The target is a phosphatidylethanolamine-binding family protein from Mycobacterium.

Target sequence: MPPPLRWENVPPGTESLALVVDDPDAPAGLYVHWVVTGIPPSTTGIGDGPLPQGASVSLNSAGKAEYFGPCPPAGTGVHHYRFQLYALNQPLTLASSTPAREATETIAKAATAEARIVGLFGG

Starting nanobody, numbered sequentially along the chain: QVQLVESGGGLVQPGGRLRLSCAASGFTEIIESTQWYRQSPGTERELVAAIGTLFSFTDYGDSVKGRFTISRDNAKTTVYLEMNSLKPEDTATYYCSAYVRRKDYWGRGTQVTVSS

Backbone model:
Amino acid sequence: MPPPLRWENVPPGTESLALVVDDPDAPAGLYVHWVVTGIPPSTTGIGDGPLPQGASVSLNSAGKAEYFGPCPPAGTGVHHYRFQLYALNQPLTLASSTPAREATETIAKAATAEARIVGLFGG
Amino acid sequence: QVQLVESGGGLVQPGGRLRLSCAASGFTEIIESTQWYRQSPGTERELVAAIGTLFSFTDYGDSVKGRFTISRDNAKTTVYLEMNSLKPEDTATYYCSAYVRRKDYWGRGTQVTVSS
């Protein structure tokens, strides 16, 4: 399950939010653990409950539309799990079948602001 | 040089409060994320709280939710950890860390001891 996340001060003019969780330290390069689009701009966090109405989960790097939690392989060193929140000045809701690379690239191109927090795992 | 300096640790009774500060200096690039970690003797280091540069984007370790609050000043050069309802289990060395371009920077730590 994803950790509870909180935020405030979404920029004026924001029409939607997107959340991307990834690991740039994975052996094969960037690994996408979770991609969420269509988050309403009035949203102030994600808890244990369901995602906000309108939100959509695209495919992670394992090809599933779900959160894949941190599980770094033993002996591969410290992994940075990045929780990234994007503000977009347009509505953007990606299909659940959207592949991780396409989803994250689309979000990055549309984003007007971003914030990141990092958790260290493994090592 | 790049530097993170923790302060505000000390001895406090159970139920008490402390405010830790992490002052950053010498960074020429934006600090993407600032974290507090803690470690007690014989245990692995654990994440206490994290805060991102924008949106007041935050996360907390399970054992501290509802009791600790991470925040950042307006200049964004100092990150705080407000610790309320302290318990003996919170006794640890608290470390500040910063994430900049996939690299971690660490402070020396400050000791927090919660004891009668």

All structures and effects described here come from computation rather than experiment.

## Leu54Ile and Arg102Tyr

In the binder's CDR2, Leu54 grazes target residues Ala113 to Ala115, while Arg102 in CDR3 lies near the like-charged target Arg82. With both mutated, the binder is predicted to underperform the starting design. Tyr102 packs against target Pro24 and hydrogen-bonds to Asp25, but Ile54 remains peripheral and binder Tyr99 loses contact with target Arg82. Relieving the apparent repulsion is not enough in this pairing.

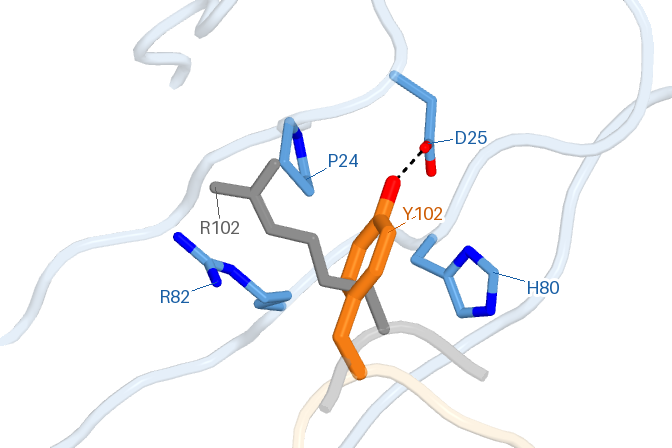
Arg102Tyr near target Pro24, Asp25, His80 and Arg82, with the old side chain gray, the new one orange and target residues blue. Only one of the repeated predictions is pictured each time, with dashes for its possible hydrogen bonds; only those that persist from model to model count as bonds in the text.

## Phe55Met and Phe57Leu

Both phenylalanines belong to CDR2. Phe55 contacts target Pro11, Leu85, Ala87 and Ala113 to Ala115; Phe57 spans a patch including Leu5, Trp7, Phe83, Leu85 and Ile117. The mutations together strengthen the predicted association, and this variant becomes the working design. Met55 keeps the backbone hydrogen bond to target Glu8 and adds Val10, while Leu57 retains Trp7, Leu85 and Ala115 to Ile117. Flexible aliphatic chains may fit this hydrophobic surface better than rigid rings, although neither mutation can be credited alone.

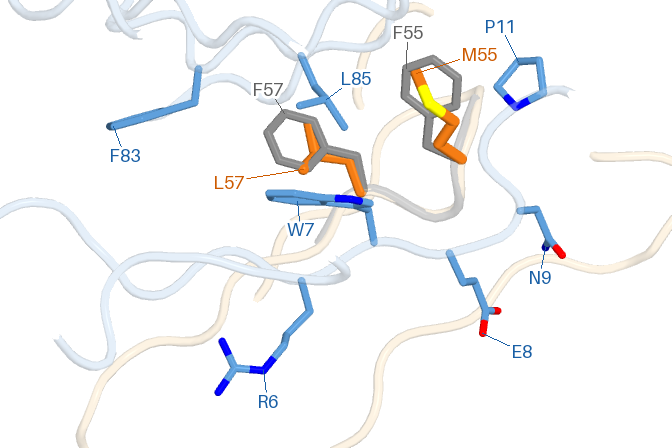
Phe55Met and Phe57Leu beside target Trp7, Glu8, Pro11, Phe83 and Leu85.

## Ala50Val and Tyr99Asn

Ala50 in CDR2 rests on target Ile117, and Tyr99 in CDR3 on target His80, Arg82 and Val118. Their joint replacement is computed to be strongly unfavorable. Val50 still meets Ile117, whereas Asn99 keeps only Val118. Crowding by the branched valine, a polar amide against Val118, or both could be responsible.

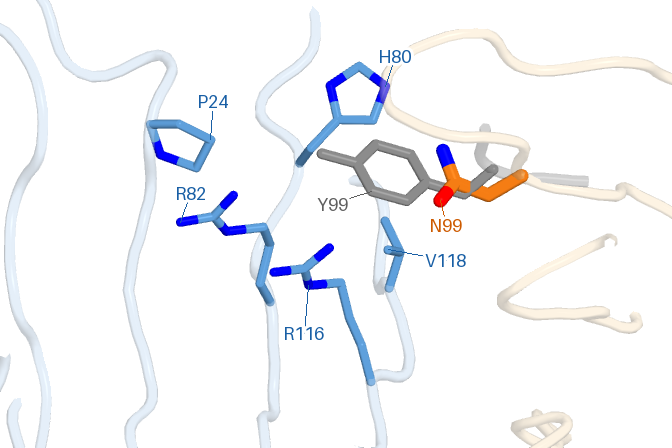
Tyr99Asn near target His80, Arg82 and Val118.

## Ser33Gly and Leu57Ala

Ser33 in CDR1 touches target Ile117 and hydrogen-bonds to the Val118 backbone; binder Leu57 covers the patch around target Trp7 and Leu85. The doubly shortened variant is expected to bind far less tightly than the working design. No reliable binding mode emerges, plausibly because a hydroxyl and a hydrophobic anchor disappear together.

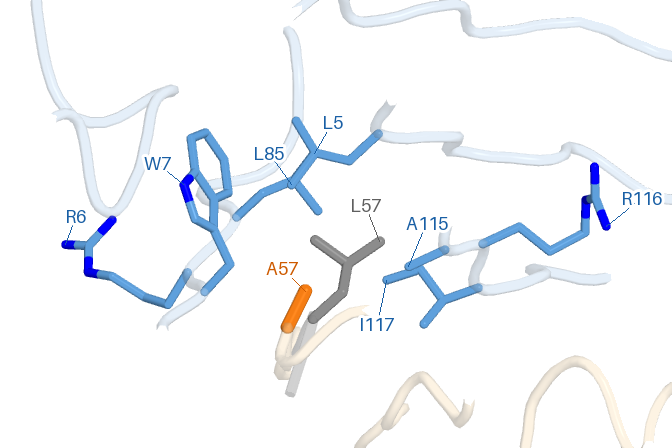
Leu57Ala near target Trp7, Leu85 and Ile117, with the variant laid onto the earlier design's pose.

## Leu57Thr and Asp104Glu

This variant again alters Leu57, along with CDR3 Asp104, which hydrogen-bonds to target His80 and packs against it and Leu120. The binder is predicted to fall far short of the working design and cannot be placed with confidence. Threonine may be too short and polar for the Trp7 patch, and the longer glutamate may misplace the carboxylate.

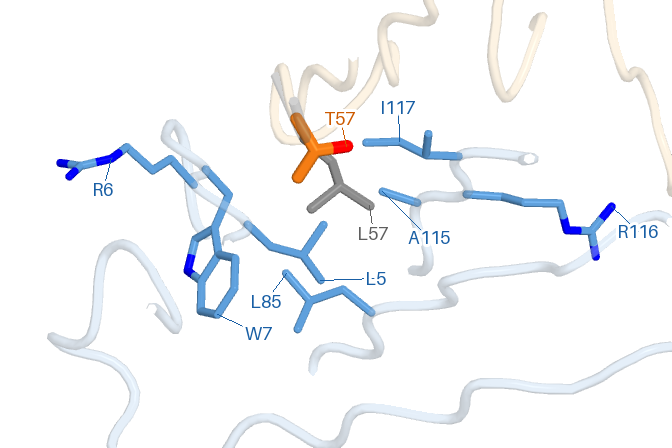
Leu57Thr near target Trp7, Leu85 and Ile117.

## Ser33Asn and Tyr99His

Binder Ser33 and Tyr99 both contact target Val118, through its backbone and by packing, respectively. Mutating them greatly weakens the modelled association. Asn33 preserves the hydrogen bond, but His99 loses target His80 and Arg82, and binder Glu32 and Asp104 also lose packing. These dispersed losses suggest a shift in how the binder sits.

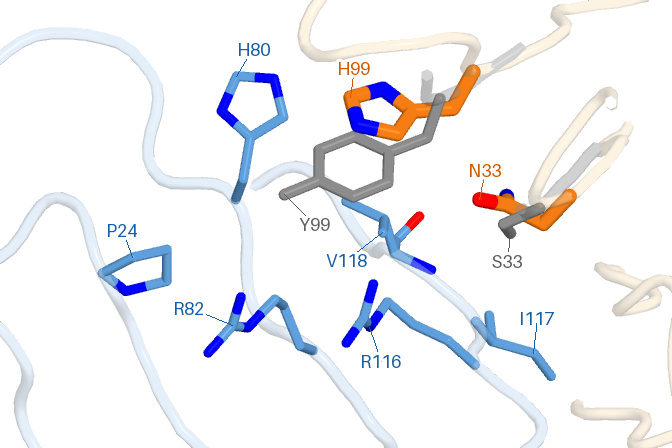
Ser33Asn and Tyr99His near target His80, Arg82 and Arg116 to Val118.

## Ser33Thr and Met55Ile

Ser33 binds the edge of the target strand at Val118, while binder Met55 bonds to the target Glu8 backbone and packs around Val10 and Pro11. The predicted effect of the pair is highly unfavorable. Thr33 bonds to the target Arg116 backbone instead, and Ile55 gives up Glu8 and Val10. Binder Ser56 takes over the Glu8 bond, but framework Tyr37 loses its bond to target Leu120. Branching close to the backbone may displace the loops.

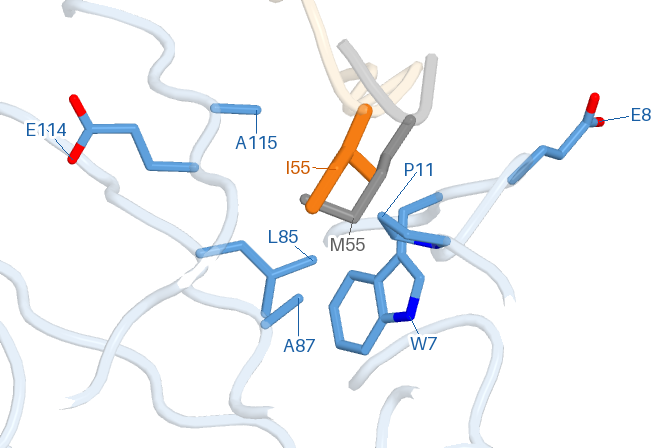
Ile55 replacing methionine near target Glu8, Pro11, Leu85 and Ala115.

## Thr58Ile

Thr58 in CDR2 forms a backbone-to-backbone hydrogen bond with target Arg6. The variant is expected to bind about as tightly as the working design, which is retained. Ile58 makes the same bond, so the side chain probably matters little.

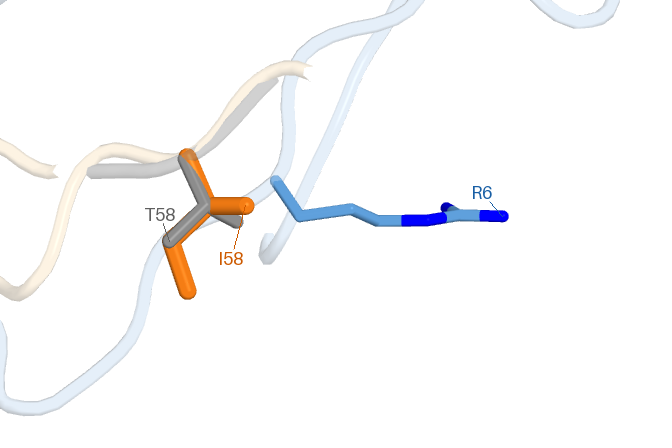
Thr58Ile beside target Arg6.

## Glu32Lys and Asp104His

Glu32 in CDR1 forms a salt bridge with target Arg116, and binder Asp104 hydrogen-bonds to target His80. With both acids replaced, the binder underperforms in the prediction. Lys32 only brushes Arg116, and His104 packs on target His80, Val118 and Leu120 without the hydrogen bond. Binder Tyr37 also loses its bond to Leu120. The added packing apparently cannot offset the lost polar pairings.

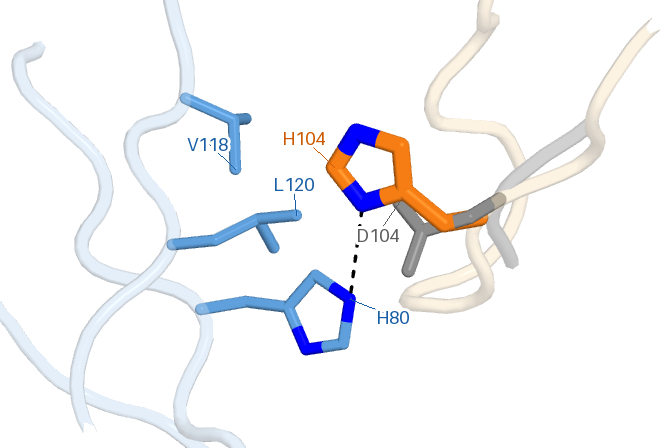
Asp104His near target His80, Val118 and Leu120.

## Tyr99Pro

Here only binder Tyr99, lying across target His80, Arg82 and Val118, is mutated. The computed association is essentially unaltered, and tyrosine stays. Pro99 touches only Val118, so the aromatic ring's wider contacts seem dispensable, at least when a rigid, nonpolar residue replaces it.

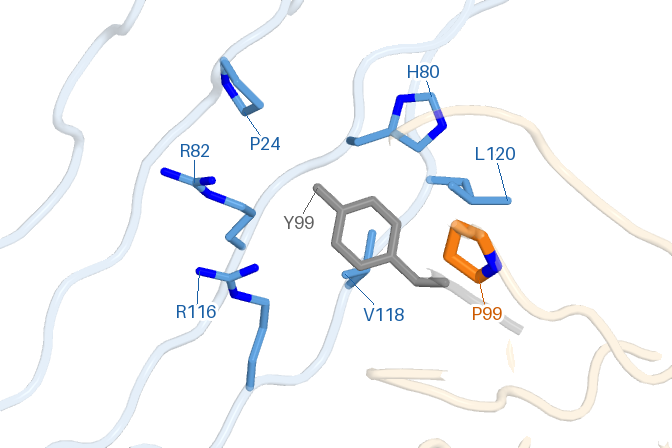
Tyr99Pro near target His80, Arg82 and Val118.

## Ser33Ile

This mutation acts solely on binder Ser33, the partner of target Ile117 and the Val118 backbone. It is predicted to be severely unfavorable, leaving no dependable placement of the binder. Isoleucine adds bulk and cannot hydrogen-bond through its side chain, probably a poor match for a close approach to the strand edge.

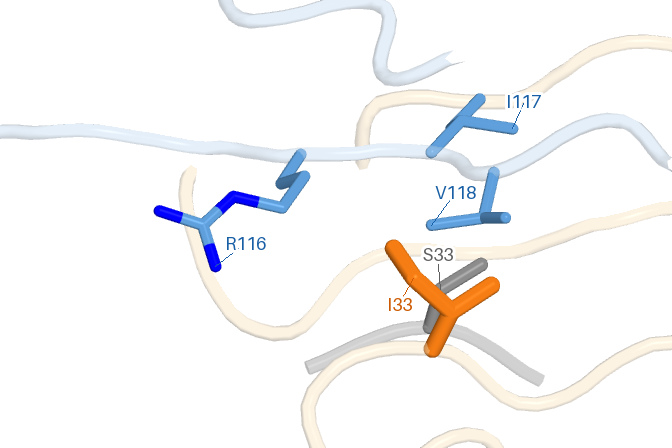
Ser33Ile beside target Arg116, Ile117 and Val118.

## Glu32Gln and Ala50Ser

Binder Glu32 pairs with target Arg116, and binder Ala50 packs on target Ile117. This variant is expected to bind less tightly than the working design. Gln32 scarcely reaches Arg116, while Ser50 keeps its contact and binder Arg102 gains a salt bridge to target Asp25. The lost charge at position 32 is a plausible cause, though a hydroxyl against Ile117 may contribute.

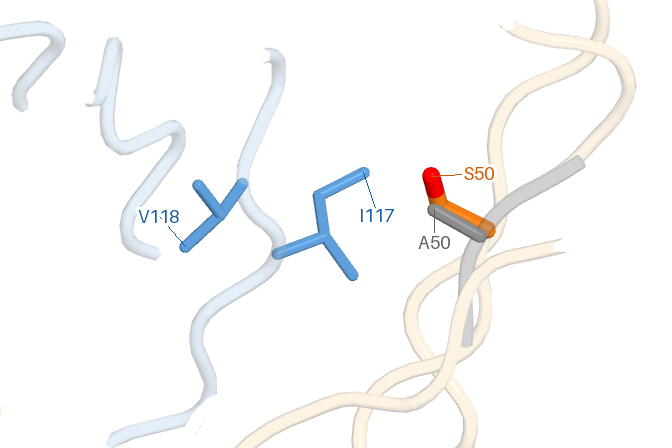
Ala50Ser beside target Ile117 and Val118.

## Gly52Val

Gly52 in CDR2 makes only glancing contact with target Arg116 and Ile117. With valine there, the binder is predicted to perform far worse than the working design, and no convincing complex forms. The gap is probably too narrow for a branched side chain.

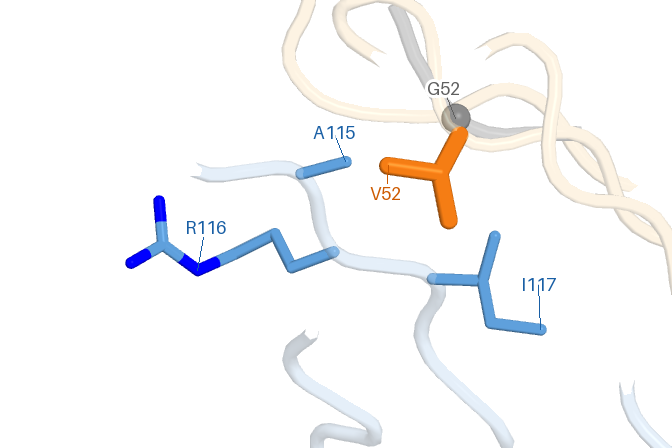
Gly52Val near target Ala115 to Ile117, with the variant laid onto the earlier design's pose.

## Gly52Ala

The same glycine, facing target Arg116 and Ile117, now receives just a methyl group. This greatly strengthens the predicted association, and the variant becomes the working design. Ala52 itself only skims target Ala115 to Ile117, but binder Ser33 now bonds to the target Arg116 backbone and binder Gln35 packs on Val118, while Tyr99 leaves Arg82. The methyl may fill a small gap or steady CDR2, improving the seating of nearby residues.

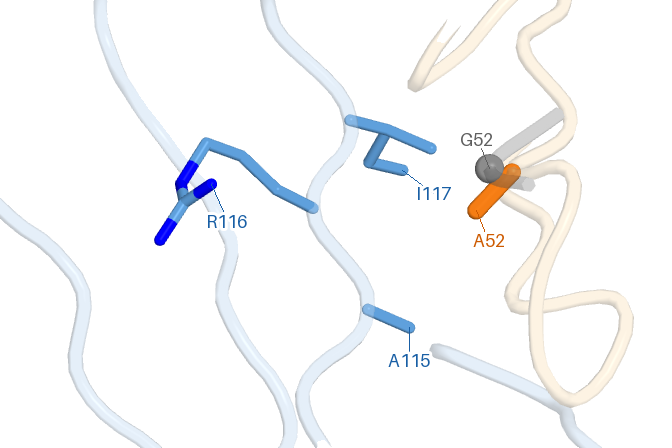
Gly52Ala near target Ala115, Arg116 and Ile117.

## Tyr99Gly

Binder Tyr99 now contacts target His80, Arg116 and Val118. Removing its side chain is computed to be very unfavorable. Gly99 makes no persistent contact, and the new Ser33 and Gln35 interactions vanish. Since proline was tolerated in the earlier background, the cause may be lost Val118 packing or a more flexible CDR3.

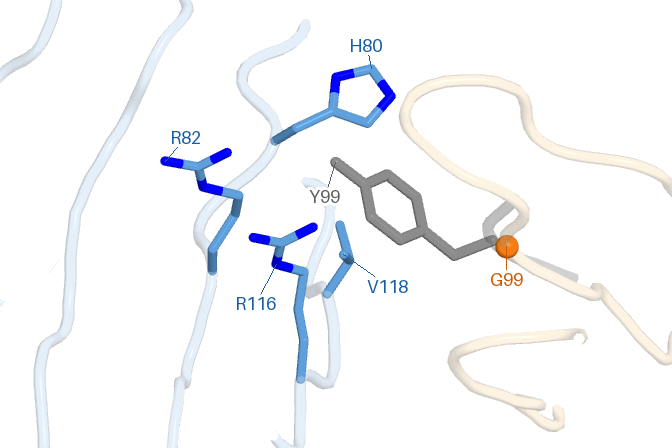
Tyr99Gly near target His80, Arg82, Arg116 and Val118.

## Ser56Gly

Ser56 in CDR2 lies against target Glu8. The variant is expected to bind about as well as the working design and is not adopted. Gly56 only brushes target Arg6 to Glu8, and binder Leu54 loses target Ala115, suggesting that both contacts contribute little.

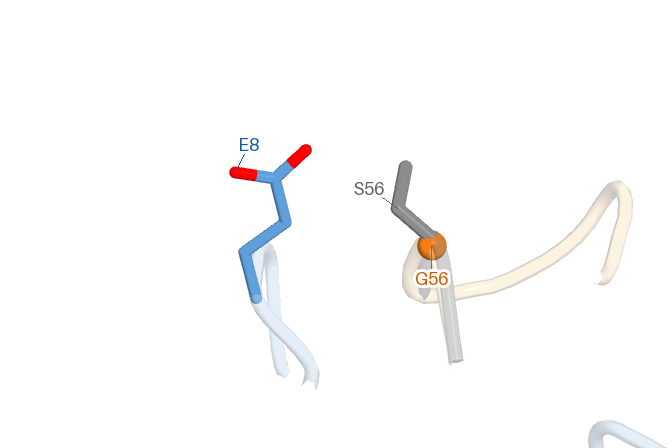
Ser56Gly beside target Glu8.

## Ser33Asp and Leu54Tyr

Binder Ser33 bonds to the target Arg116 backbone, and binder Leu54 packs on target Ala115. With both mutated, the binder is predicted to lag far behind the working design. Tyr54 keeps Ala115, but Asp33 bonds to the Val118 backbone instead, and binder Tyr37 loses its bond to target Leu120. Burying a carboxylate beside the strand may be costly, although tyrosine's share is unknown.

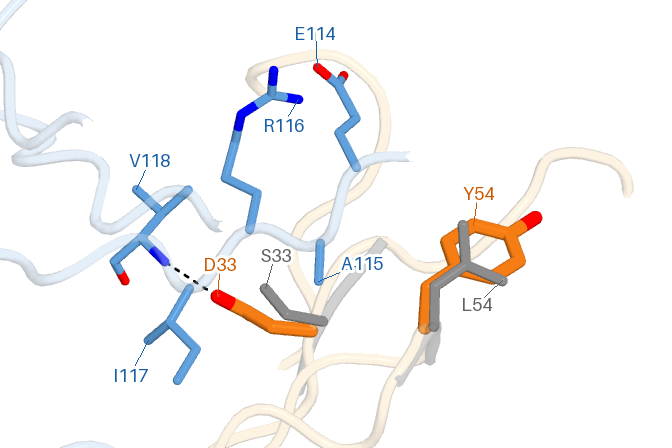
Ser33Asp and Leu54Tyr along target Glu114 to Val118.

## Arg102Lys

Binder Arg102 now forms a salt bridge with target Asp25 while remaining near Arg82. Lysine leaves the modelled association about the same, so arginine stays. Lys102 has no lasting target contact; perhaps the lost attraction and the relieved repulsion cancel.

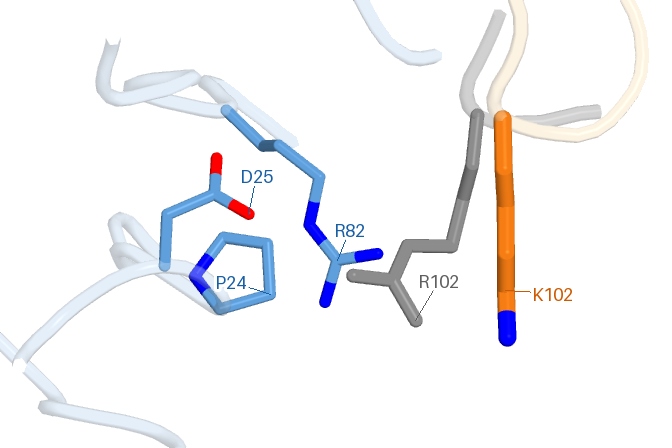
Arg102Lys near target Pro24, Asp25 and Arg82.

## What the predictions favor

The best design overall carries Gly52Ala, Phe55Met and Phe57Leu, and is predicted to bind far better than the starting nanobody, with a confidently modelled interface.

Final sequence: QVQLVESGGGLVQPGGRLRLSCAASGFTEIIESTQWYRQSPGTERELVAAIATLMSLTDYGDSVKGRFTISRDNAKTTVYLEMNSLKPEDTATYYCSAYVRRKDYWGRGTQVTVSS

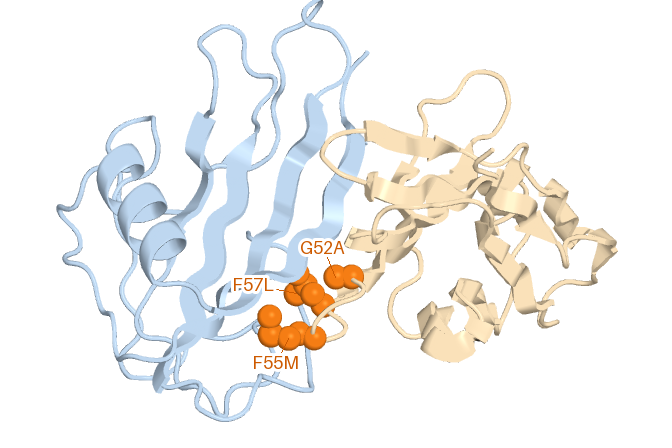
The final complex, with the target pale blue, the binder pale orange and side chains that differ from the start as orange spheres.

The predictions favor a close fit along the target strand from Ala115 to Leu120, with hydrophobic cover of the adjoining Trp7, Pro11 and Leu85. In the binder, methionine at 55 and leucine at 57 provide that cover as a pair. Position 52 is best served by alanine, with glycine apparently too small and valine too large. Position 33 favors serine: every variant replacing it fares far worse, though only isoleucine is tested alone.

Binder position 99 appears to need packing on target Val118, from tyrosine or proline. Paired mutations also suggest keeping Ala50 against target Ile117, Glu32 opposite Arg116 and Asp104 beside His80. Framework Tyr37 and Trp106 cover target Leu120 but are untested. Positions 56, 58 and 102 tolerate glycine, isoleucine and lysine, respectively. The predictions discourage bulk at 33 or 52, glycine at 99 and, less certainly, short side chains at 57 or loss of the acid at 32.